Scientist: The target is the carrier domain of 6-hydroxymellein synthase cdmE from Talaromyces verruculosus. Its site is a mostly helical surface with both hydrophobic and charged side chains.

The target sequence is: VAASHVTEAIICKLSSVMSFPAAEIDPSQGLASYGVDSLVTVDFRTWIAKDMGANLSTADILDDGNIIGLSEKIARQS

The starting minibinder, 68 residues long, is: MSRERYREIRNIARDILDYVEAIEDLDEEDFRELISDEYEIAKEDLDGEEAELFAEFLEAGLIIYMKR

Structure prediction before any mutation:
Amino acid sequence: VAASHVTEAIICKLSSVMSFPAAEIDPSQGLASYGVDSLVTVDFRTWIAKDMGANLSTADILDDGNIIGLSEKIARQS
Amino acid sequence: MSRERYREIRNIARDILDYVEAIEDLDEEDFRELISDEYEIAKEDLDGEEAELFAEFLEAGLIIYMKR
Repeated sequence: VAASHVTEAIICKLSSVMSFPAAEIDPSQGLASYGVDSLVTVDFRTWIAKDMGANLSTADILDDGNIIGLSEKIARQS
Repeated sequence: MSRERYREIRNIARDILDYVEAIEDLDEEDFRELISDEYEIAKEDLDGEEAELFAEFLEAGLIIYMKR
């Protein structure tokens, strides 16, 4: 799966969960900068594992990196 | 695990995190110890899969707490 497709999927998921317009989500920012809590974080991990087949930790999801970097990590593991 | 059971575990974790996060002047070591104590208590009623999920919610909460 191309990393750019993973980025689009993450943006859509974050938009849905946090009720942010997808167009306002900047992939050069990280999930932590959008204020995700532990509930959303684990939901993300579960979704990533189930739908994309990548085995990331909650620490990986909350890393100081950005959505683009997260997408690349997911793509490498999927 | 059922969606209902997933939500129950998530709610228990949320209640614990809300309680511990409200304590003033708690350092990381004390936060981790309190979380560990609550985990040990709650896991008595959880199977292995449930306990892993519960631990995951608490770990994410600790990471978020330490970043703030």

How do they meet?

Colleague: All structures and binding outcomes here are computed, not measured. Binder helices 1 and 3 lie against a target patch that includes Ser38, Leu39, Val42, Thr58 and Leu62. Around it, target Asp37, Asp43, Arg45 and Asp64 form salt bridges with the binder.

Scientist: Call the best binder at each point the parent sequence. How does swapping its Arg14 to Ala, in helix 1, fare?

Colleague: It is predicted to fare better. Arginine forms a salt bridge with target Asp37 and rests on Leu39, while alanine keeps only the Leu39 contact. A small side chain may suit this spot enough to outweigh the lost charge pair. This mutant becomes the parent sequence.

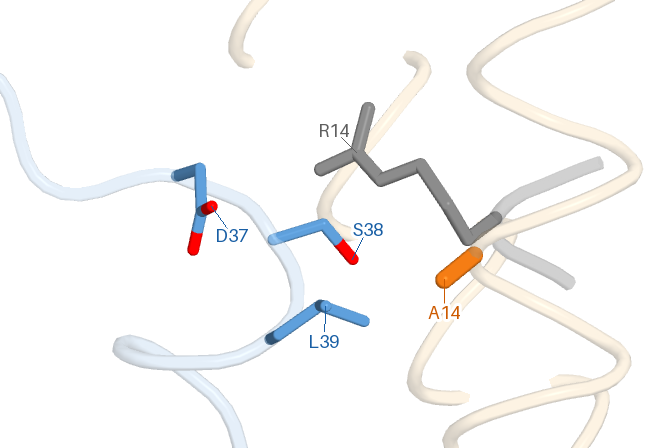
Arg14 to Ala, with the old side chain gray, the new one orange, and target Asp37, Ser38 and Leu39 blue. In every panel, a dashed line is a polar contact in that particular model; a bond that most other predictions lack is treated as absent in the text.

Scientist: Does Arg10 to Lys with Ala14 to Gln, both in helix 1, gain or lose affinity?

Colleague: It loses a great deal of predicted affinity. In the parent sequence, both residues touch target Leu39, and Arg10 pairs with target Asp43. The mutant has no reliable placement, and neither swap can be blamed alone.

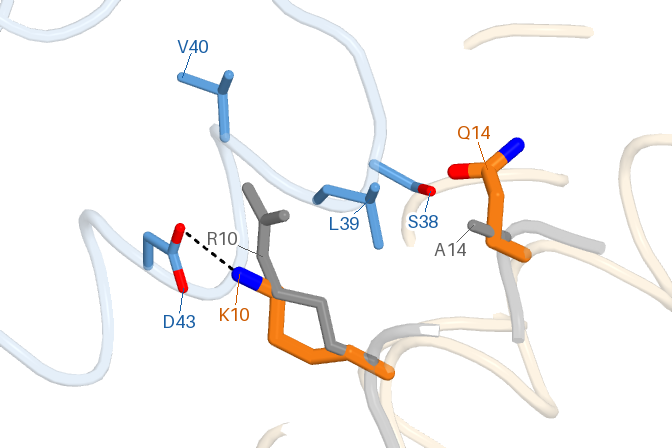
Arg10 to Lys and Ala14 to Gln, near target Leu39 and Asp43.

Scientist: Would Lys67 to Gln, in helix 3, disrupt binding?

Colleague: No, modelled binding looks undisturbed. Lysine lies against target Leu62 and pairs with Asp64, whereas neutral glutamine only grazes target Ala32 and Leu62. That salt bridge seems dispensable, though Lys67 stays.

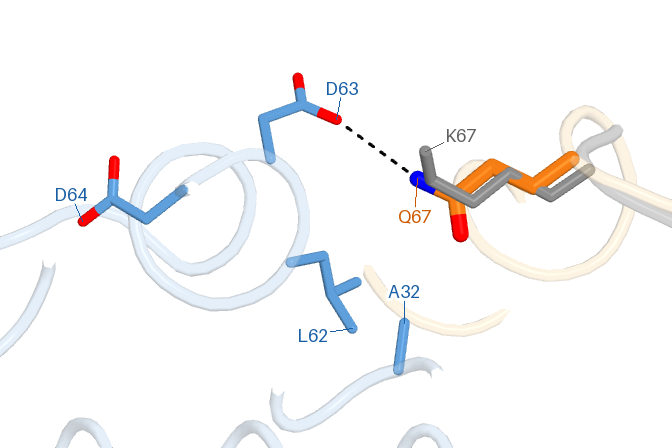
Lys67 to Gln, near target Ala32, Leu62 and Asp64.

Scientist: How does Glu56 to Asp, also in helix 3, fare?

Colleague: About equally, by prediction. The shorter acid still touches target Val42 and pairs with Arg45, but no longer reaches Thr58. Binder Glu59 and Lys67 gain hydrogen bonds to target Thr58 and the Leu62 backbone, respectively, perhaps compensating. The parent sequence keeps Glu56.

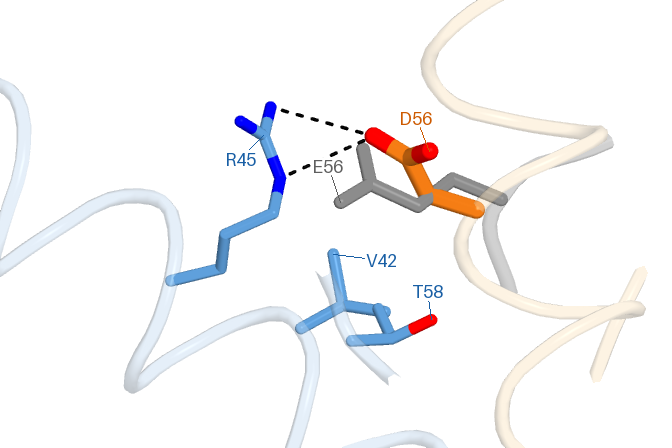
Glu56 to Asp, near target Val42, Arg45 and Thr58.

Scientist: Does the binder gain or lose affinity with Arg10 to Thr?

Colleague: It is predicted to lose affinity. Threonine still touches target Leu39 but gives up the salt bridge to Asp43. Binder Tyr6 also loses its hydrogen bond to that aspartate, and nearby packing shifts. Arginine's reach and charge probably help anchor helix 1, and it stays.

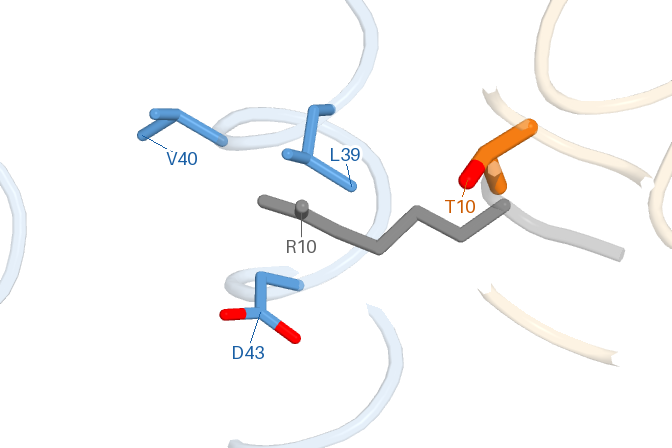
Arg10 to Thr, near target Leu39, Val40 and Asp43.

Scientist: Would swapping the binder's Ala14 to Leu disrupt binding?

Colleague: Yes, predicted binding weakens. Alanine sits against target Leu39, while the larger leucine only brushes Ser38 and Leu39. Binder Tyr6 and Arg10 lose their polar links to target Asp43, suggesting that the bulk displaces helix 1. Ala14 stays.

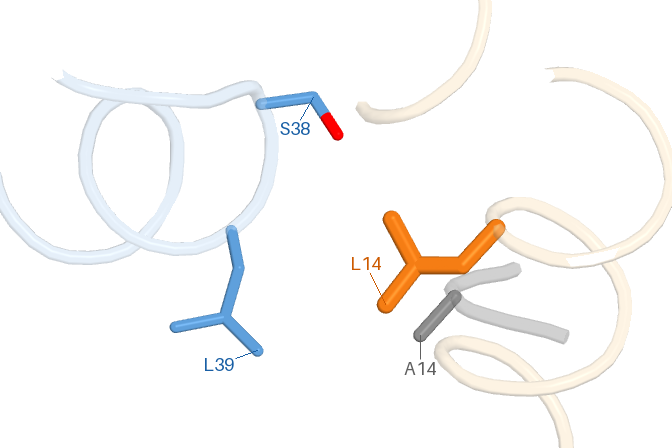
Ala14 to Leu, near target Ser38 and Leu39.

Scientist: How does Glu56 to Gln with Ala60 to Ile, both in helix 3, fare?

Colleague: Far worse in the predictions, with no trustworthy bound structure. Glutamine removes the charge that pairs with target Arg45, and isoleucine adds bulk where alanine fits against target Ser38, Thr41 and Thr58. Crowding is plausible, but the swaps' effects cannot be separated. Neither is kept.

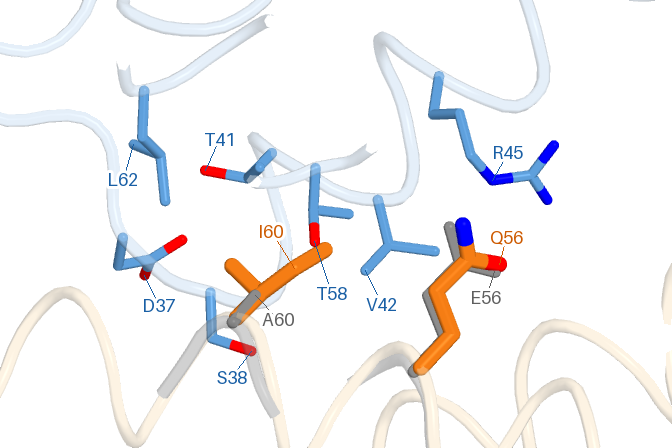
Glu56 to Gln and Ala60 to Ile, overlaid on the earlier design's pose, near target Ser38, Thr41, Arg45 and Thr58.

Scientist: Does Leu17 to Ile, in helix 1, gain or lose affinity?

Colleague: Computed affinity falls sharply, so Leu17 stays. Both side chains merely skim target Ser38, and the contacts do not explain the loss.

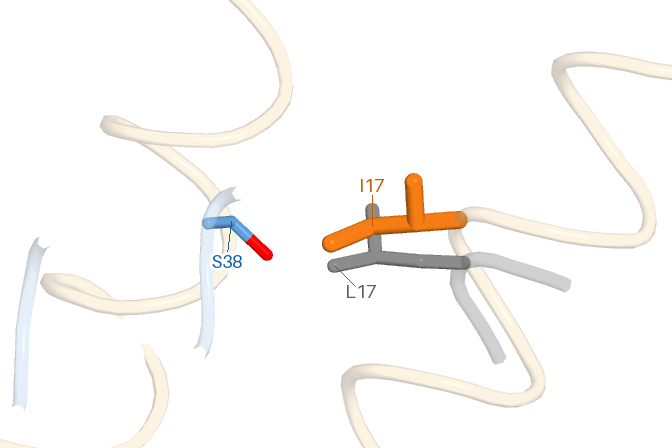
Leu17 to Ile, near target Ser38.

Scientist: Would Glu28 to Ala in helix 2, with Ile64 to Met in helix 3, disrupt binding?

Colleague: No, the pair is predicted to enhance it. Position 28 has no lasting target contact either way. Methionine, like isoleucine, meets target Asp37, Ser38 and Leu62. Binder Lys67 trades its packing against target Leu62 for a hydrogen bond to that residue's backbone, and binder Ala60 loses target Thr41. Flexible methionine may fit more comfortably, but neither swap can take sole credit. Both enter the parent sequence.

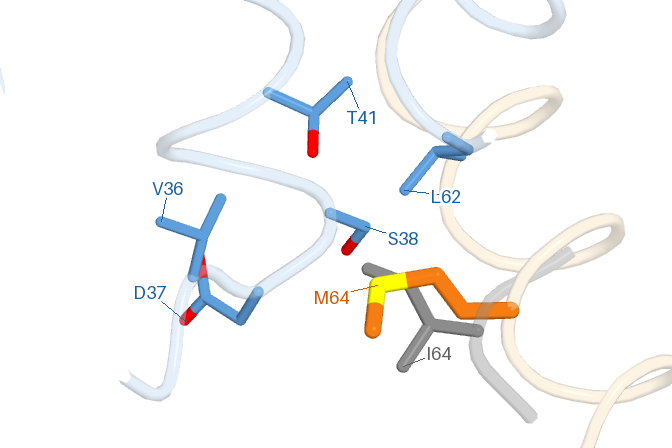
Ile64 to Met, near target Asp37, Ser38 and Leu62.

Scientist: How does Glu59 to Ser, in helix 3, fare?

Colleague: It is expected to fare about equally. Glutamate only brushes target Thr58, and serine makes no consistent contact. Binder Ile63 also slips off target Ala59, at little apparent cost. The parent sequence retains Glu59.

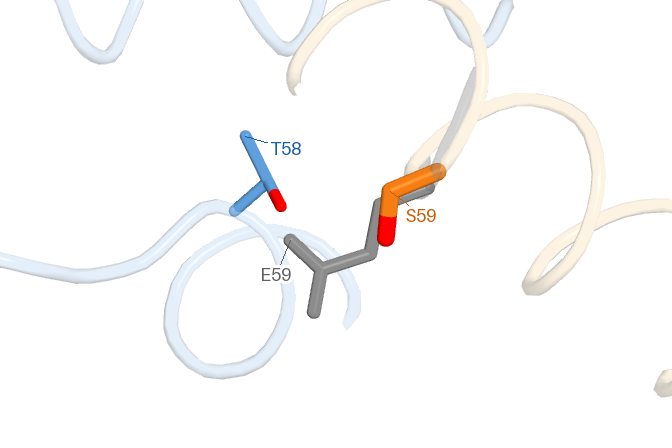
Glu59 to Ser, near target Thr58.

Scientist: Does the binder gain or lose affinity with Glu56 to Met?

Colleague: It gains predicted affinity. Methionine still lies against target Val42 and Arg45, without the salt bridge or the Thr58 contact. Binder Glu59 now pairs with target Arg45 and hydrogen-bonds to Thr58, and binder Tyr6 gains a hydrogen bond to target Thr46. The binder's Ile63 loses target Ala59, and its Lys67 loses the bridge to target Asp64. A nonpolar side chain probably suits the valine better while a neighbor takes over the charge pairing. Met56 is carried forward.

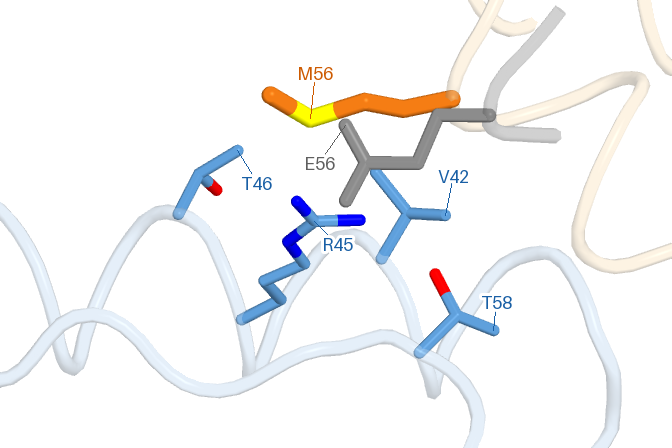
Glu56 to Met, near target Val42, Arg45, Thr46 and Thr58.

Scientist: Would swapping that Met56 to Asp disrupt binding?

Colleague: Yes, modelled binding is weaker. Aspartate touches the same residues and pairs with target Arg45, but binder Glu59 loses its own bridge there, and binder Tyr6 loses target Thr46. Added packing by binder Ala60 and Ile63 apparently does not make up for this. Met56 stays.

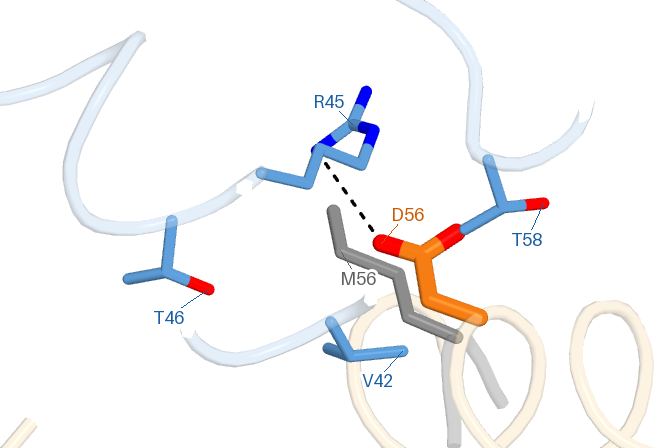
Met56 to Asp, near target Val42, Arg45 and Thr46.

Scientist: How does Leu53 to Glu, in helix 3, fare?

Colleague: It is predicted to fare far worse, and its position on the target is uncertain. Leucine only lightly meets target Val42 and Thr46. A charge may be costly beside that patch, or may unsettle the binder's own packing. Leu53 stays.

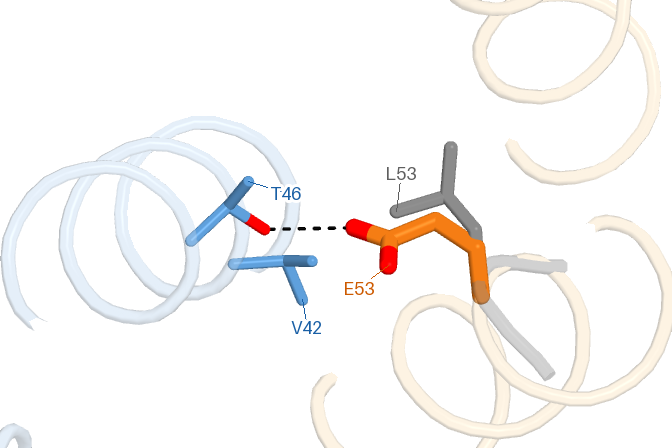
Leu53 to Glu, near target Val42 and Thr46.

Scientist: Does Ile63 to Val, in the same helix, gain or lose affinity?

Colleague: Neither; computed affinity is conserved. Isoleucine reaches target Thr58 and Leu62, and the shorter valine only Thr58, so some trimming seems tolerable. The parent sequence is unchanged.

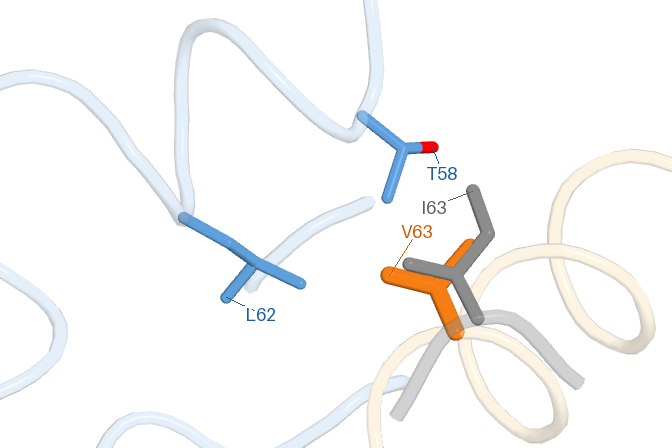
Ile63 to Val, near target Thr58 and Leu62.

Scientist: Would swapping the binder's Ala60 to Glu and Met64 to Ala disrupt binding?

Colleague: Yes, severely, according to the prediction, which gives no dependable complex. Glutamate adds size and charge where alanine meets target Ser38, and the other swap removes most of a side chain covering target Asp37, Ser38 and Leu62. Either could be responsible, and neither is kept.

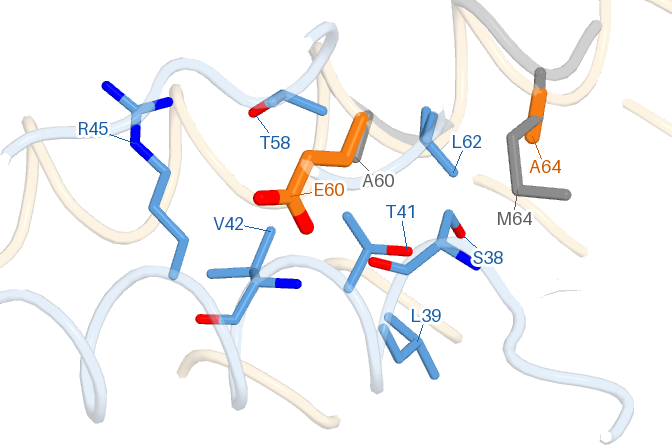
Ala60 to Glu and Met64 to Ala, overlaid on the earlier design's pose, near target Ser38, Thr41 and Leu62.

Scientist: How does the binder fare with Ala14 to Ile?

Colleague: Far worse, as modelled, and the new contacts cannot be trusted. Isoleucine branches close to the backbone and may not fit where alanine meets target Leu39. That agrees with alanine's predicted advantage over arginine and leucine, and Ala14 stays.

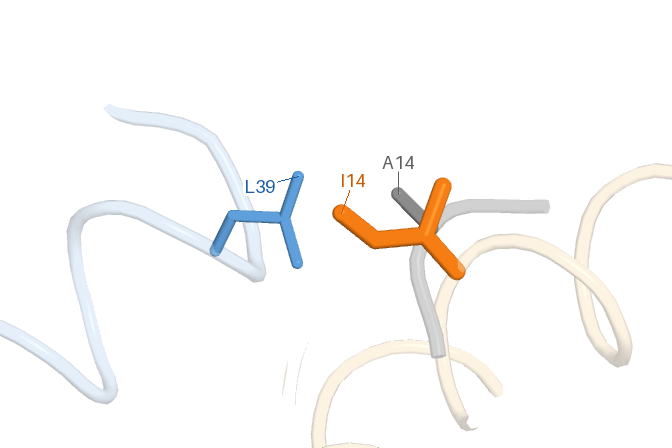
Ala14 to Ile, near target Leu39.

Scientist: Does the binder gain or lose affinity with Ala60 to Lys and Met64 to Phe?

Colleague: It is predicted to lose heavily, with no convincing bound arrangement. Both original residues rest on target Ser38, where a long lysine or a rigid ring could crowd the interface. Their separate effects are unknown, and both swaps are dropped.

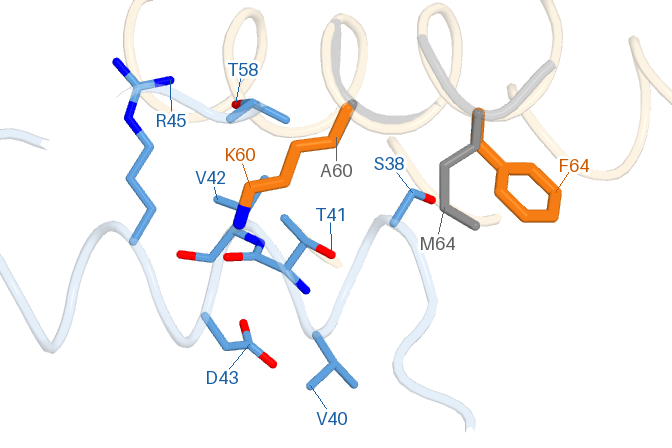
Ala60 to Lys and Met64 to Phe, overlaid on the earlier design's pose, near target Ser38, Thr41 and Thr58.

Scientist: Would Met56 to Gly with Phe57 to Leu, in helix 3, disrupt binding?

Colleague: Yes, predicted binding is far weaker, and the mutant cannot be placed reliably. In the parent sequence, methionine covers target Val42 and Arg45, and phenylalanine covers target Leu39 and Val42. Both swaps shrink the hydrophobic surface, and glycine can destabilize a helix, so either may contribute. Neither is kept.

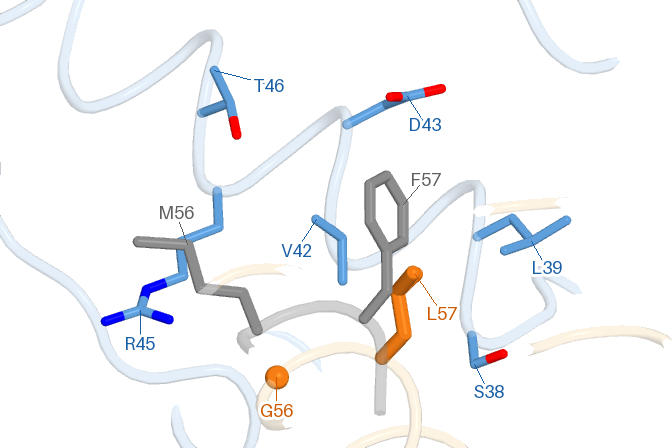
Met56 to Gly and Phe57 to Leu, near target Leu39, Val42 and Arg45.

Scientist: Which design is best overall?

Colleague: The one combining Arg14 to Ala, Glu28 to Ala, Glu56 to Met and Ile64 to Met. It is predicted to bind far better than the start, with a confidently modelled interface.

Its sequence is: MSRERYREIRNIAADILDYVEAIEDLDAEDFRELISDEYEIAKEDLDGEEAELFAMFLEAGLIMYMKR

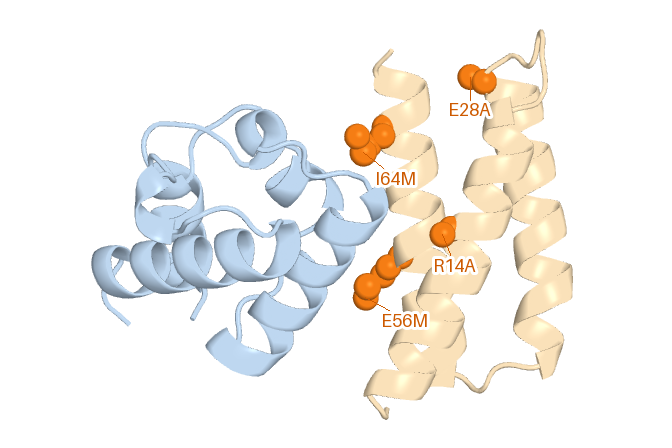
The whole final complex, with the target pale blue, the binder pale orange, and side chains that differ from the start as orange spheres.

Scientist: So what does this target want from a binder?

Colleague: The predictions favor a hydrophobic face on binder helix 3, with Met56 and Phe57 over target Val42, and Ile63 and Met64 against target Leu62. At binder position 56, methionine does better than either acid, with nearby Glu59 serving target Arg45 and Thr58. On helix 1, they favor small Ala14 against target Leu39, with Tyr6 and the long, positive Arg10 engaging target Asp43.

They disfavor bulk at binder position 14, threonine at 10, isoleucine at 17 and glutamate at 53. Keeping Ala60 small and Phe57 aromatic looks prudent, though that evidence comes only from paired swaps. Binder positions 63 and 67 appear more forgiving, and a salt bridge alone is no guarantee of better predicted binding.